Researcher: The target is Protease I from Sphingomonadaceae: MQTKVLIMASSGFEQDELFVPLERLRAAGCEVKLAAPSRDPIRATVLDDPGRWITPDLSIAEADAAEWDALLLPGGLINPDHLRTDAAAVALVRAFLKGDKAVGAICHGPWLLIEADGVRGRQVTGWRSIRTDLRNAGGMFSDGPVVRDGKLVTAVGPQDSAAFADALLAAAKESLTFPA

The starting nanobody, numbered sequentially along its chain, is: QVQLQESGGGLVQAGGSLRLSCTTSGFSSSNDFDSWFRQAPGEEREFVGEIKLSDGSTRYADSVKGRFTISRDNAKNTFYLQMNSLKTEDTAVYYCARLGVVKILGGLLFPLSPWGQGTQVTVSS

Modeller: Every structure and binding outcome here is computed rather than measured.

Researcher: Does F33E+G106R leave the target bound more firmly than the starting design does?

Modeller: No, less firmly, by prediction. The binder trades an aromatic ring in CDR1 for an acid, and a flexible CDR3 glycine for a long cation. Neither design docks reliably, so contacts cannot explain the drop. The starting design remains our template, the best so far.

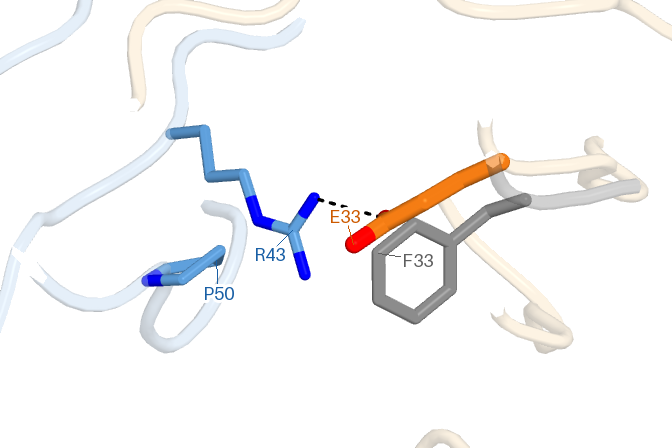
F33E is shown with the old side chain gray, the new one orange, and target Arg43 and Pro50 blue. Throughout, dashed lines are the polar contacts of just the one model drawn; the text goes by what most predictions agree on, which may be fewer bonds.

Researcher: What happens to binding when the binder carries L108I?

Modeller: Predicted binding stays about level. This CDR3 substitution moves a branch point while preserving size and hydrophobicity. There is still no dependable pose, and the template keeps Leu108.

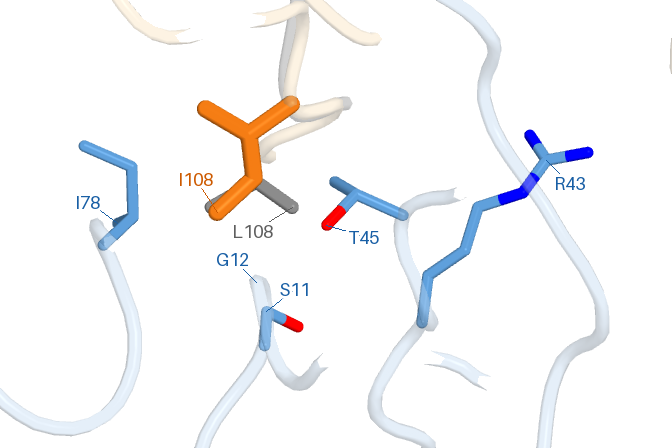
L108I is shown with target Ser11, Gly12, Arg43, Thr45 and Ile78.

Researcher: How would you rate E50D+L108I: helps, hurts or neutral?

Modeller: It hurts predicted binding. Since L108I alone is about neutral, suspicion falls on E50D, which keeps the charge of this CDR2 residue but shortens its reach. Without a reliable pose, no particular contact can be blamed. Neither substitution is kept.

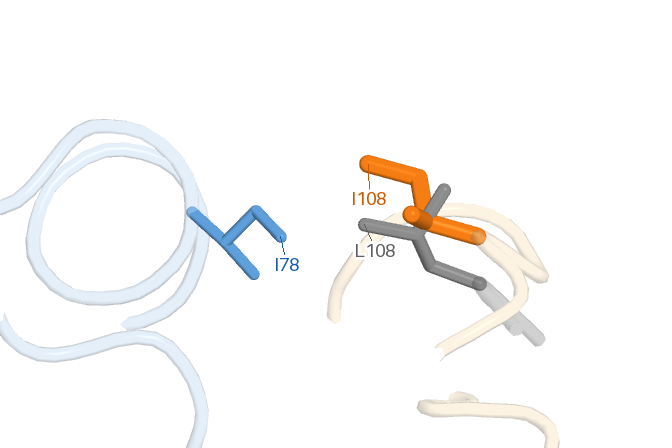
L108I is shown with target Ile78, the old binder laid onto the new pose.

Researcher: Does L109K impair binding?

Modeller: No, it improves predicted binding and becomes the template. With lysine replacing leucine in CDR3, the binder now takes a credible pose. Yet its Lys109 only grazes Ile78 in a target helix, which hardly explains the gain. Perhaps the substitution affects how the loop sits.

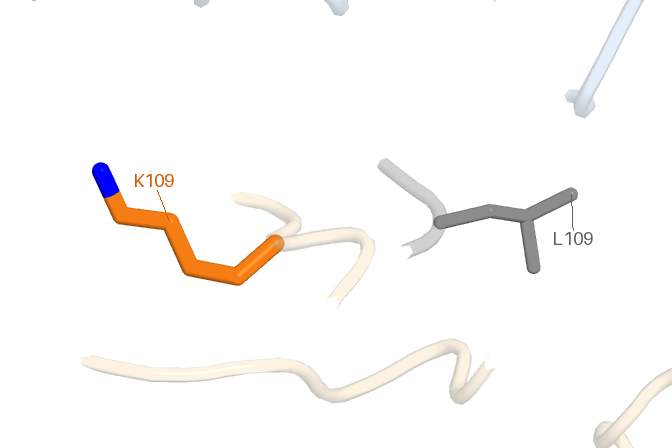
L109K is shown with the old binder laid onto the new pose and no target residue close enough to draw.

Researcher: I'm curious whether F33T+L99P holds the target more firmly than this template.

Modeller: No, far less firmly in the prediction. In the template, binder Phe33 rests on target Pro50, while Leu99 in CDR3 lies against Arg43 and Trp53 on the target's strands. The variant has no reliable pose. Threonine offers less packing surface and proline constrains the backbone, so either could be responsible. The template stands.

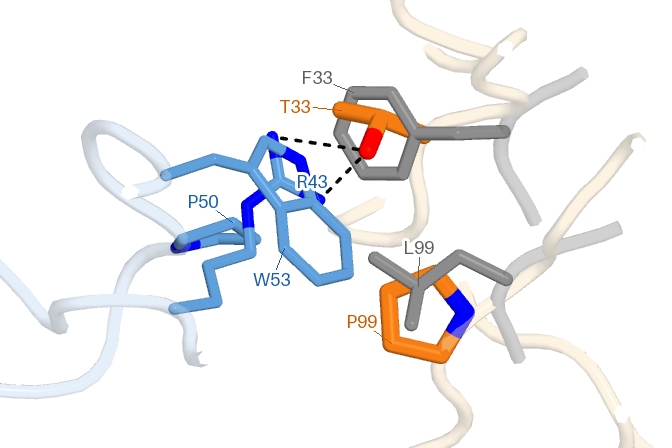
F33T+L99P is shown with target Arg43, Pro50 and Trp53.

Researcher: What happens with R59E+L108H?

Modeller: Predicted binding deteriorates sharply, and the pair is dropped. Binder Arg59 in CDR2 touches target Gly51 and hydrogen-bonds to its backbone, despite sitting near the like charge of target Arg43. Glutamate would relieve that repulsion but cannot donate the bond. Histidine also puts a polar ring where binder Leu108 leans on target Asp48. Either might explain why the pose becomes uncertain.

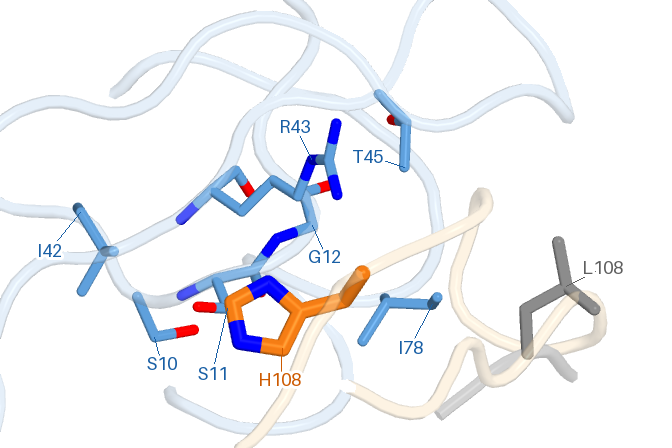
L108H is shown laid onto the earlier pose, with target residues including Ser11, Arg43, Thr45 and Ile78.

Researcher: Does F33S+K109M help, hurt or make no difference?

Modeller: It hurts badly in the model, leaving no convincing pose or reason to change the template. Binder Lys109 has only a faint contact with target Ile78 to lose, whereas serine removes the ring that covers target Pro50. That makes F33S the likelier cause, though this trial does not separate them.

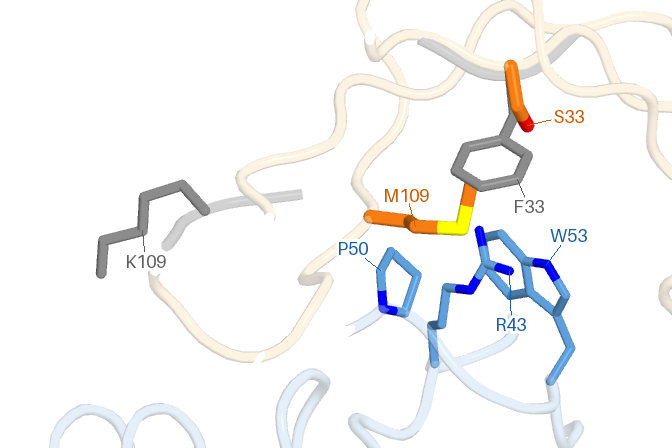
F33S+K109M is shown laid onto the earlier pose, with target Arg43, Pro50 and Trp53.

Researcher: Does E50I+L99D impair binding?

Modeller: Yes, predicted binding is severely impaired, so neither is kept. Binder Glu50 forms a salt bridge with target Arg43 and a hydrogen bond to target Trp53, and isoleucine's side chain can make neither. Binder Leu99 nestles against those same residues, where a partly buried aspartate could be costly. Disturbing that patch twice plausibly explains the loss of a dependable pose.

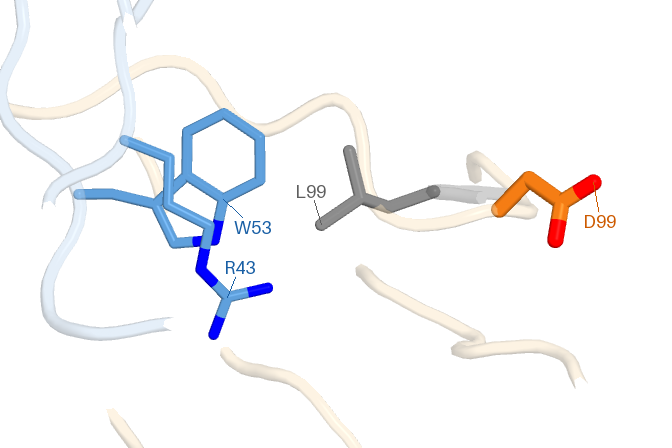
L99D is shown laid onto the earlier pose, with target Arg43 and Trp53.

Researcher: Is the target held more firmly with R59S+F110L?

Modeller: No, the computed hold is far weaker, and the template stays. Serine is probably too short to reach target Gly51 as binder Arg59 does. In CDR3, Phe110 presses against target Thr45 and Pro50, and leucine offers a smaller surface. The variant cannot be placed with confidence, and this trial alone cannot divide the blame.

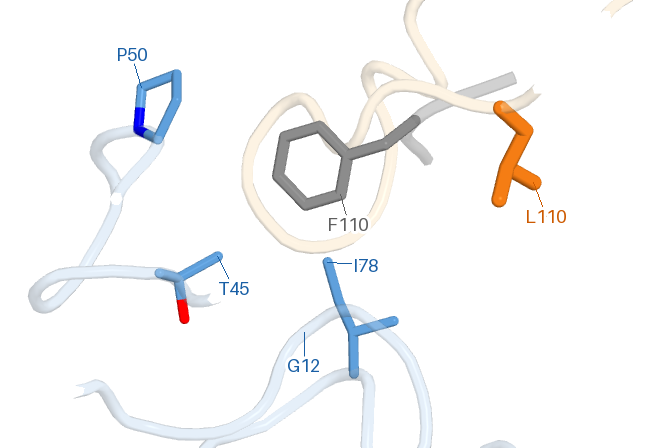
F110L is shown with target Gly12, Thr45, Pro50 and Ile78.

Researcher: What becomes of binding with R59Y+F110R?

Modeller: It is predicted to deteriorate greatly, and both are discarded. Tyrosine can donate a hydrogen bond, but its rigid ring may not reach the backbone of target Gly51 as arginine does. Meanwhile, a charge replaces the binder's ring against target Thr45 and Pro50. No trustworthy pose remains to show which matters more.

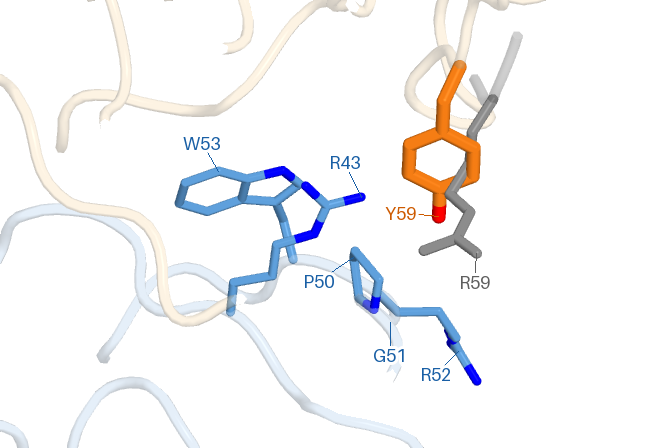
R59Y is shown with target Arg43, Pro50, Gly51, Arg52 and Trp53.

Researcher: Rate G106R+F110V: helps, hurts or neutral?

Modeller: It hurts modelled binding heavily, so the template is unchanged. Binder Gly106 makes no lasting target contact, but its flexibility may help shape CDR3. Valine probably cannot span target Thr45 and Pro50 as binder Phe110 does. Either change could account for the now uncertain docking.

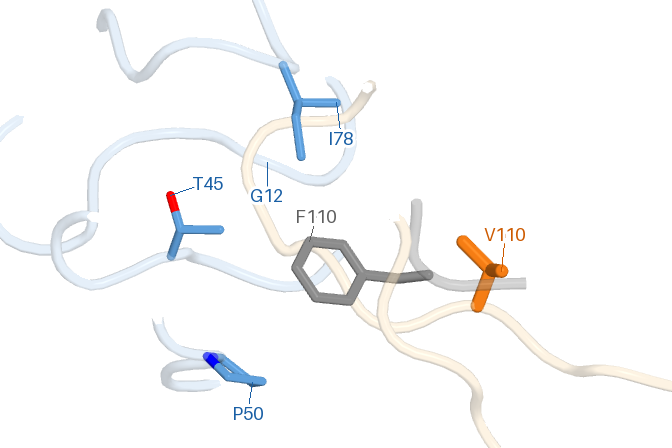
F110V is shown laid onto the earlier pose, with target Gly12, Thr45, Pro50 and Ile78.

Researcher: Does F110L alone impair binding?

Modeller: No, predicted binding is left about intact. Leucine only brushes target Arg43, Thr45 and Pro50, but new contacts may compensate: binder Arg45 meets target Pro41, and binder Leu112 meets target Trp53. The ring is therefore not essential, which points to R59S, alone or in combination, as the trouble in R59S+F110L. With no gain, the template keeps Phe110.

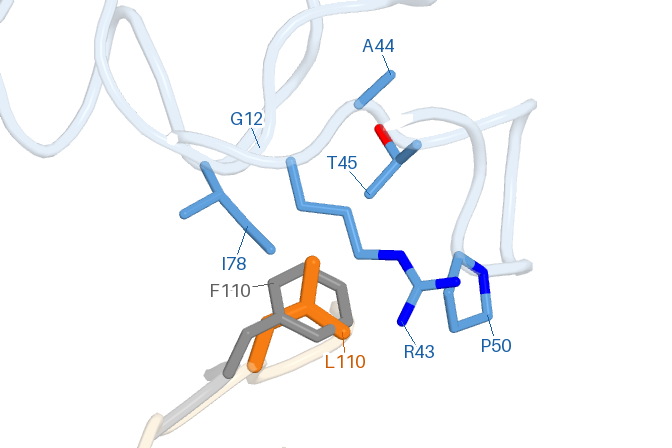
F110L is shown with target residues including Arg43, Thr45 and Pro50.

Researcher: I'd like to know whether F33P+V101I gives a firmer hold than the template.

Modeller: No, a much weaker one is predicted, and the pair is set aside. Proline removes the aromatic surface against target Pro50 and restricts the CDR1 backbone. Val101 in CDR3 only skims that same target residue, and isoleucine adds bulk there. With no settled pose, their effects remain entangled.

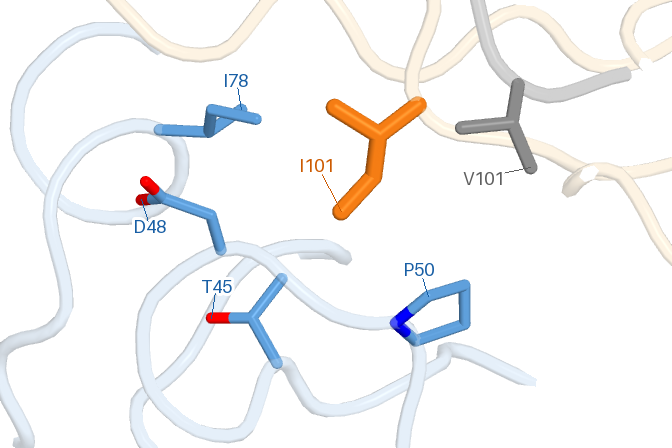
V101I is shown with target Thr45, Asp48, Pro50 and Ile78.

Researcher: What happens when the binder carries F33D+R59E?

Modeller: Computed binding deteriorates steeply, the pose becomes unreliable, and the template stands. Acids might seem suited to the neighbourhood of target Arg43, but these remove both the ring on target Pro50 and the hydrogen-bond donor to target Gly51. Opposite charge apparently cannot replace those specific contacts.

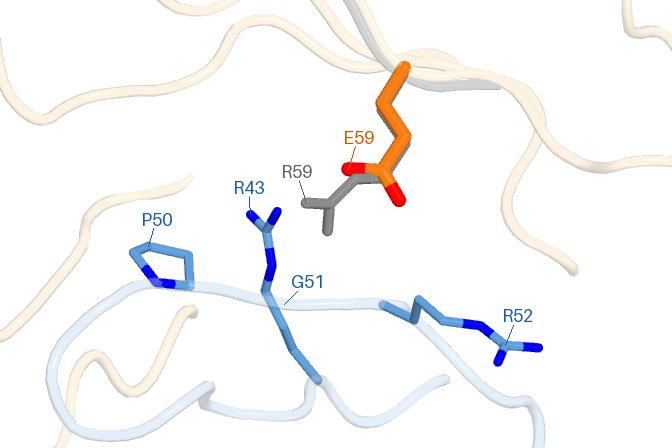
R59E is shown laid onto the earlier pose, with target Arg43, Pro50, Gly51 and Arg52.

Researcher: Is F33Y+K109F helpful, harmful or neutral?

Modeller: Helpful, by prediction, and both enter the template. Binder Tyr33 retains an aromatic ring, adds a hydroxyl, and lightly touches target Arg43 and Pro50. Binder Phe109 grazes target Ile78, as lysine did, while binder Arg59 loses its packing against target Gly51. These contacts do not explain the gain, and neither substitution can take sole credit.

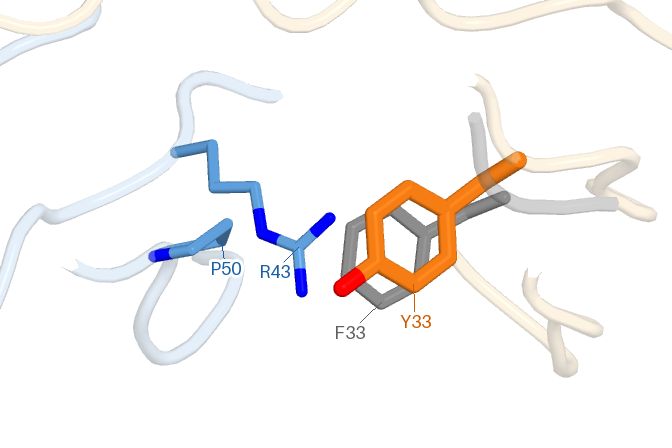
F33Y is shown with target Arg43 and Pro50.

Researcher: Does F109K+P111K impair binding?

Modeller: No, it greatly improves predicted binding and becomes the template. Neither lysine contacts the target steadily, nor did the replaced proline, and the faint touch on target Ile78 disappears. Elsewhere, binder Arg45 gains packing against target Pro41, while binder Val101 loses it against target Pro50. Removing proline may let CDR3 settle differently, but that is an inference, and P111K is not isolated here.

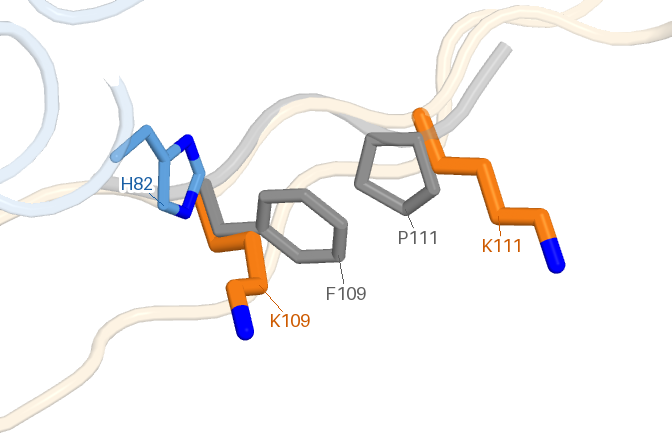
F109K+P111K is shown with target His82.

Researcher: Does V102A+K109R leave the target more firmly bound?

Modeller: No, about as firmly in the model. Binder position 102 in CDR3 makes no persistent contact as valine or alanine, and Arg109 keeps the positive charge while just reaching target Ile78. Both changes seem peripheral, and neither is carried forward.

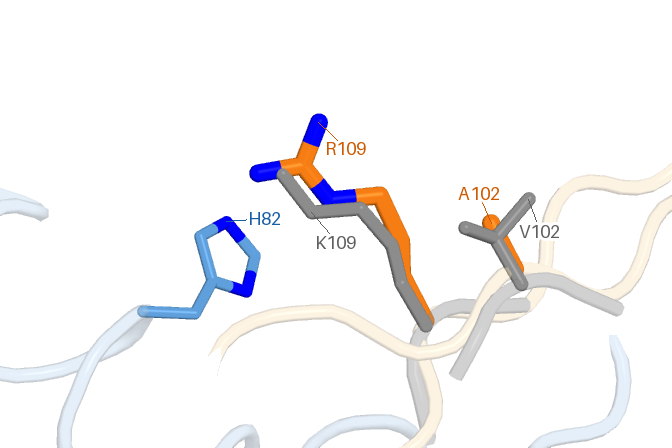
V102A+K109R is shown with target His82.

Researcher: Which design is best overall?

Modeller: The one carrying F33Y+L109K+P111K relative to the start. It has a confidently modelled interface and far better predicted binding: QVQLQESGGGLVQAGGSLRLSCTTSGFSSSNDYDSWFRQAPGEEREFVGEIKLSDGSTRYADSVKGRFTISRDNAKNTFYLQMNSLKTEDTAVYYCARLGVVKILGGLKFKLSPWGQGTQVTVSS

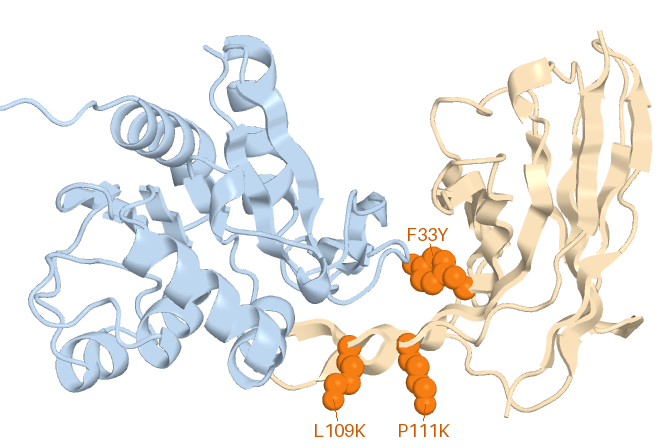
The final complex is shown with the target pale blue, the binder pale orange, and the side chains of F33Y+L109K+P111K as orange spheres.

Researcher: What does this target want from a binder?

Modeller: The predictions favor nonpolar packing across the target strands bearing Arg43, Thr45, Pro50 and Trp53. An aromatic residue at binder position 33 covers target Pro50, and binder Leu99 meets target Arg43 and Trp53. Binder Leu108 and Phe110 both lie against target Thr45 and Pro50, with leucine tolerated at 110. The framework rings of Phe37 and Phe47 add packing around target Trp53.

Precisely placed polar groups complete the site. Binder Glu50, Glu44, Arg45 and Lys103 form salt bridges with target Arg43, Arg39, Asp40 and Asp48, respectively. Binder Trp115 hydrogen-bonds to target Asp40, and binder Arg59 to the backbone of target Gly51. The framework residues and Lys103 are never varied, so their importance rests on the modelled structure alone.

The predictions also favor lysines at binder positions 109 and 111, apparently for indirect reasons. They disfavor variants that lose the ring at 33, replace Glu50 or Arg59, or put proline or aspartate at 99, histidine at 108, or valine or arginine at 110. Those warnings come from paired substitutions, so each is a reason for caution rather than a verdict on one residue.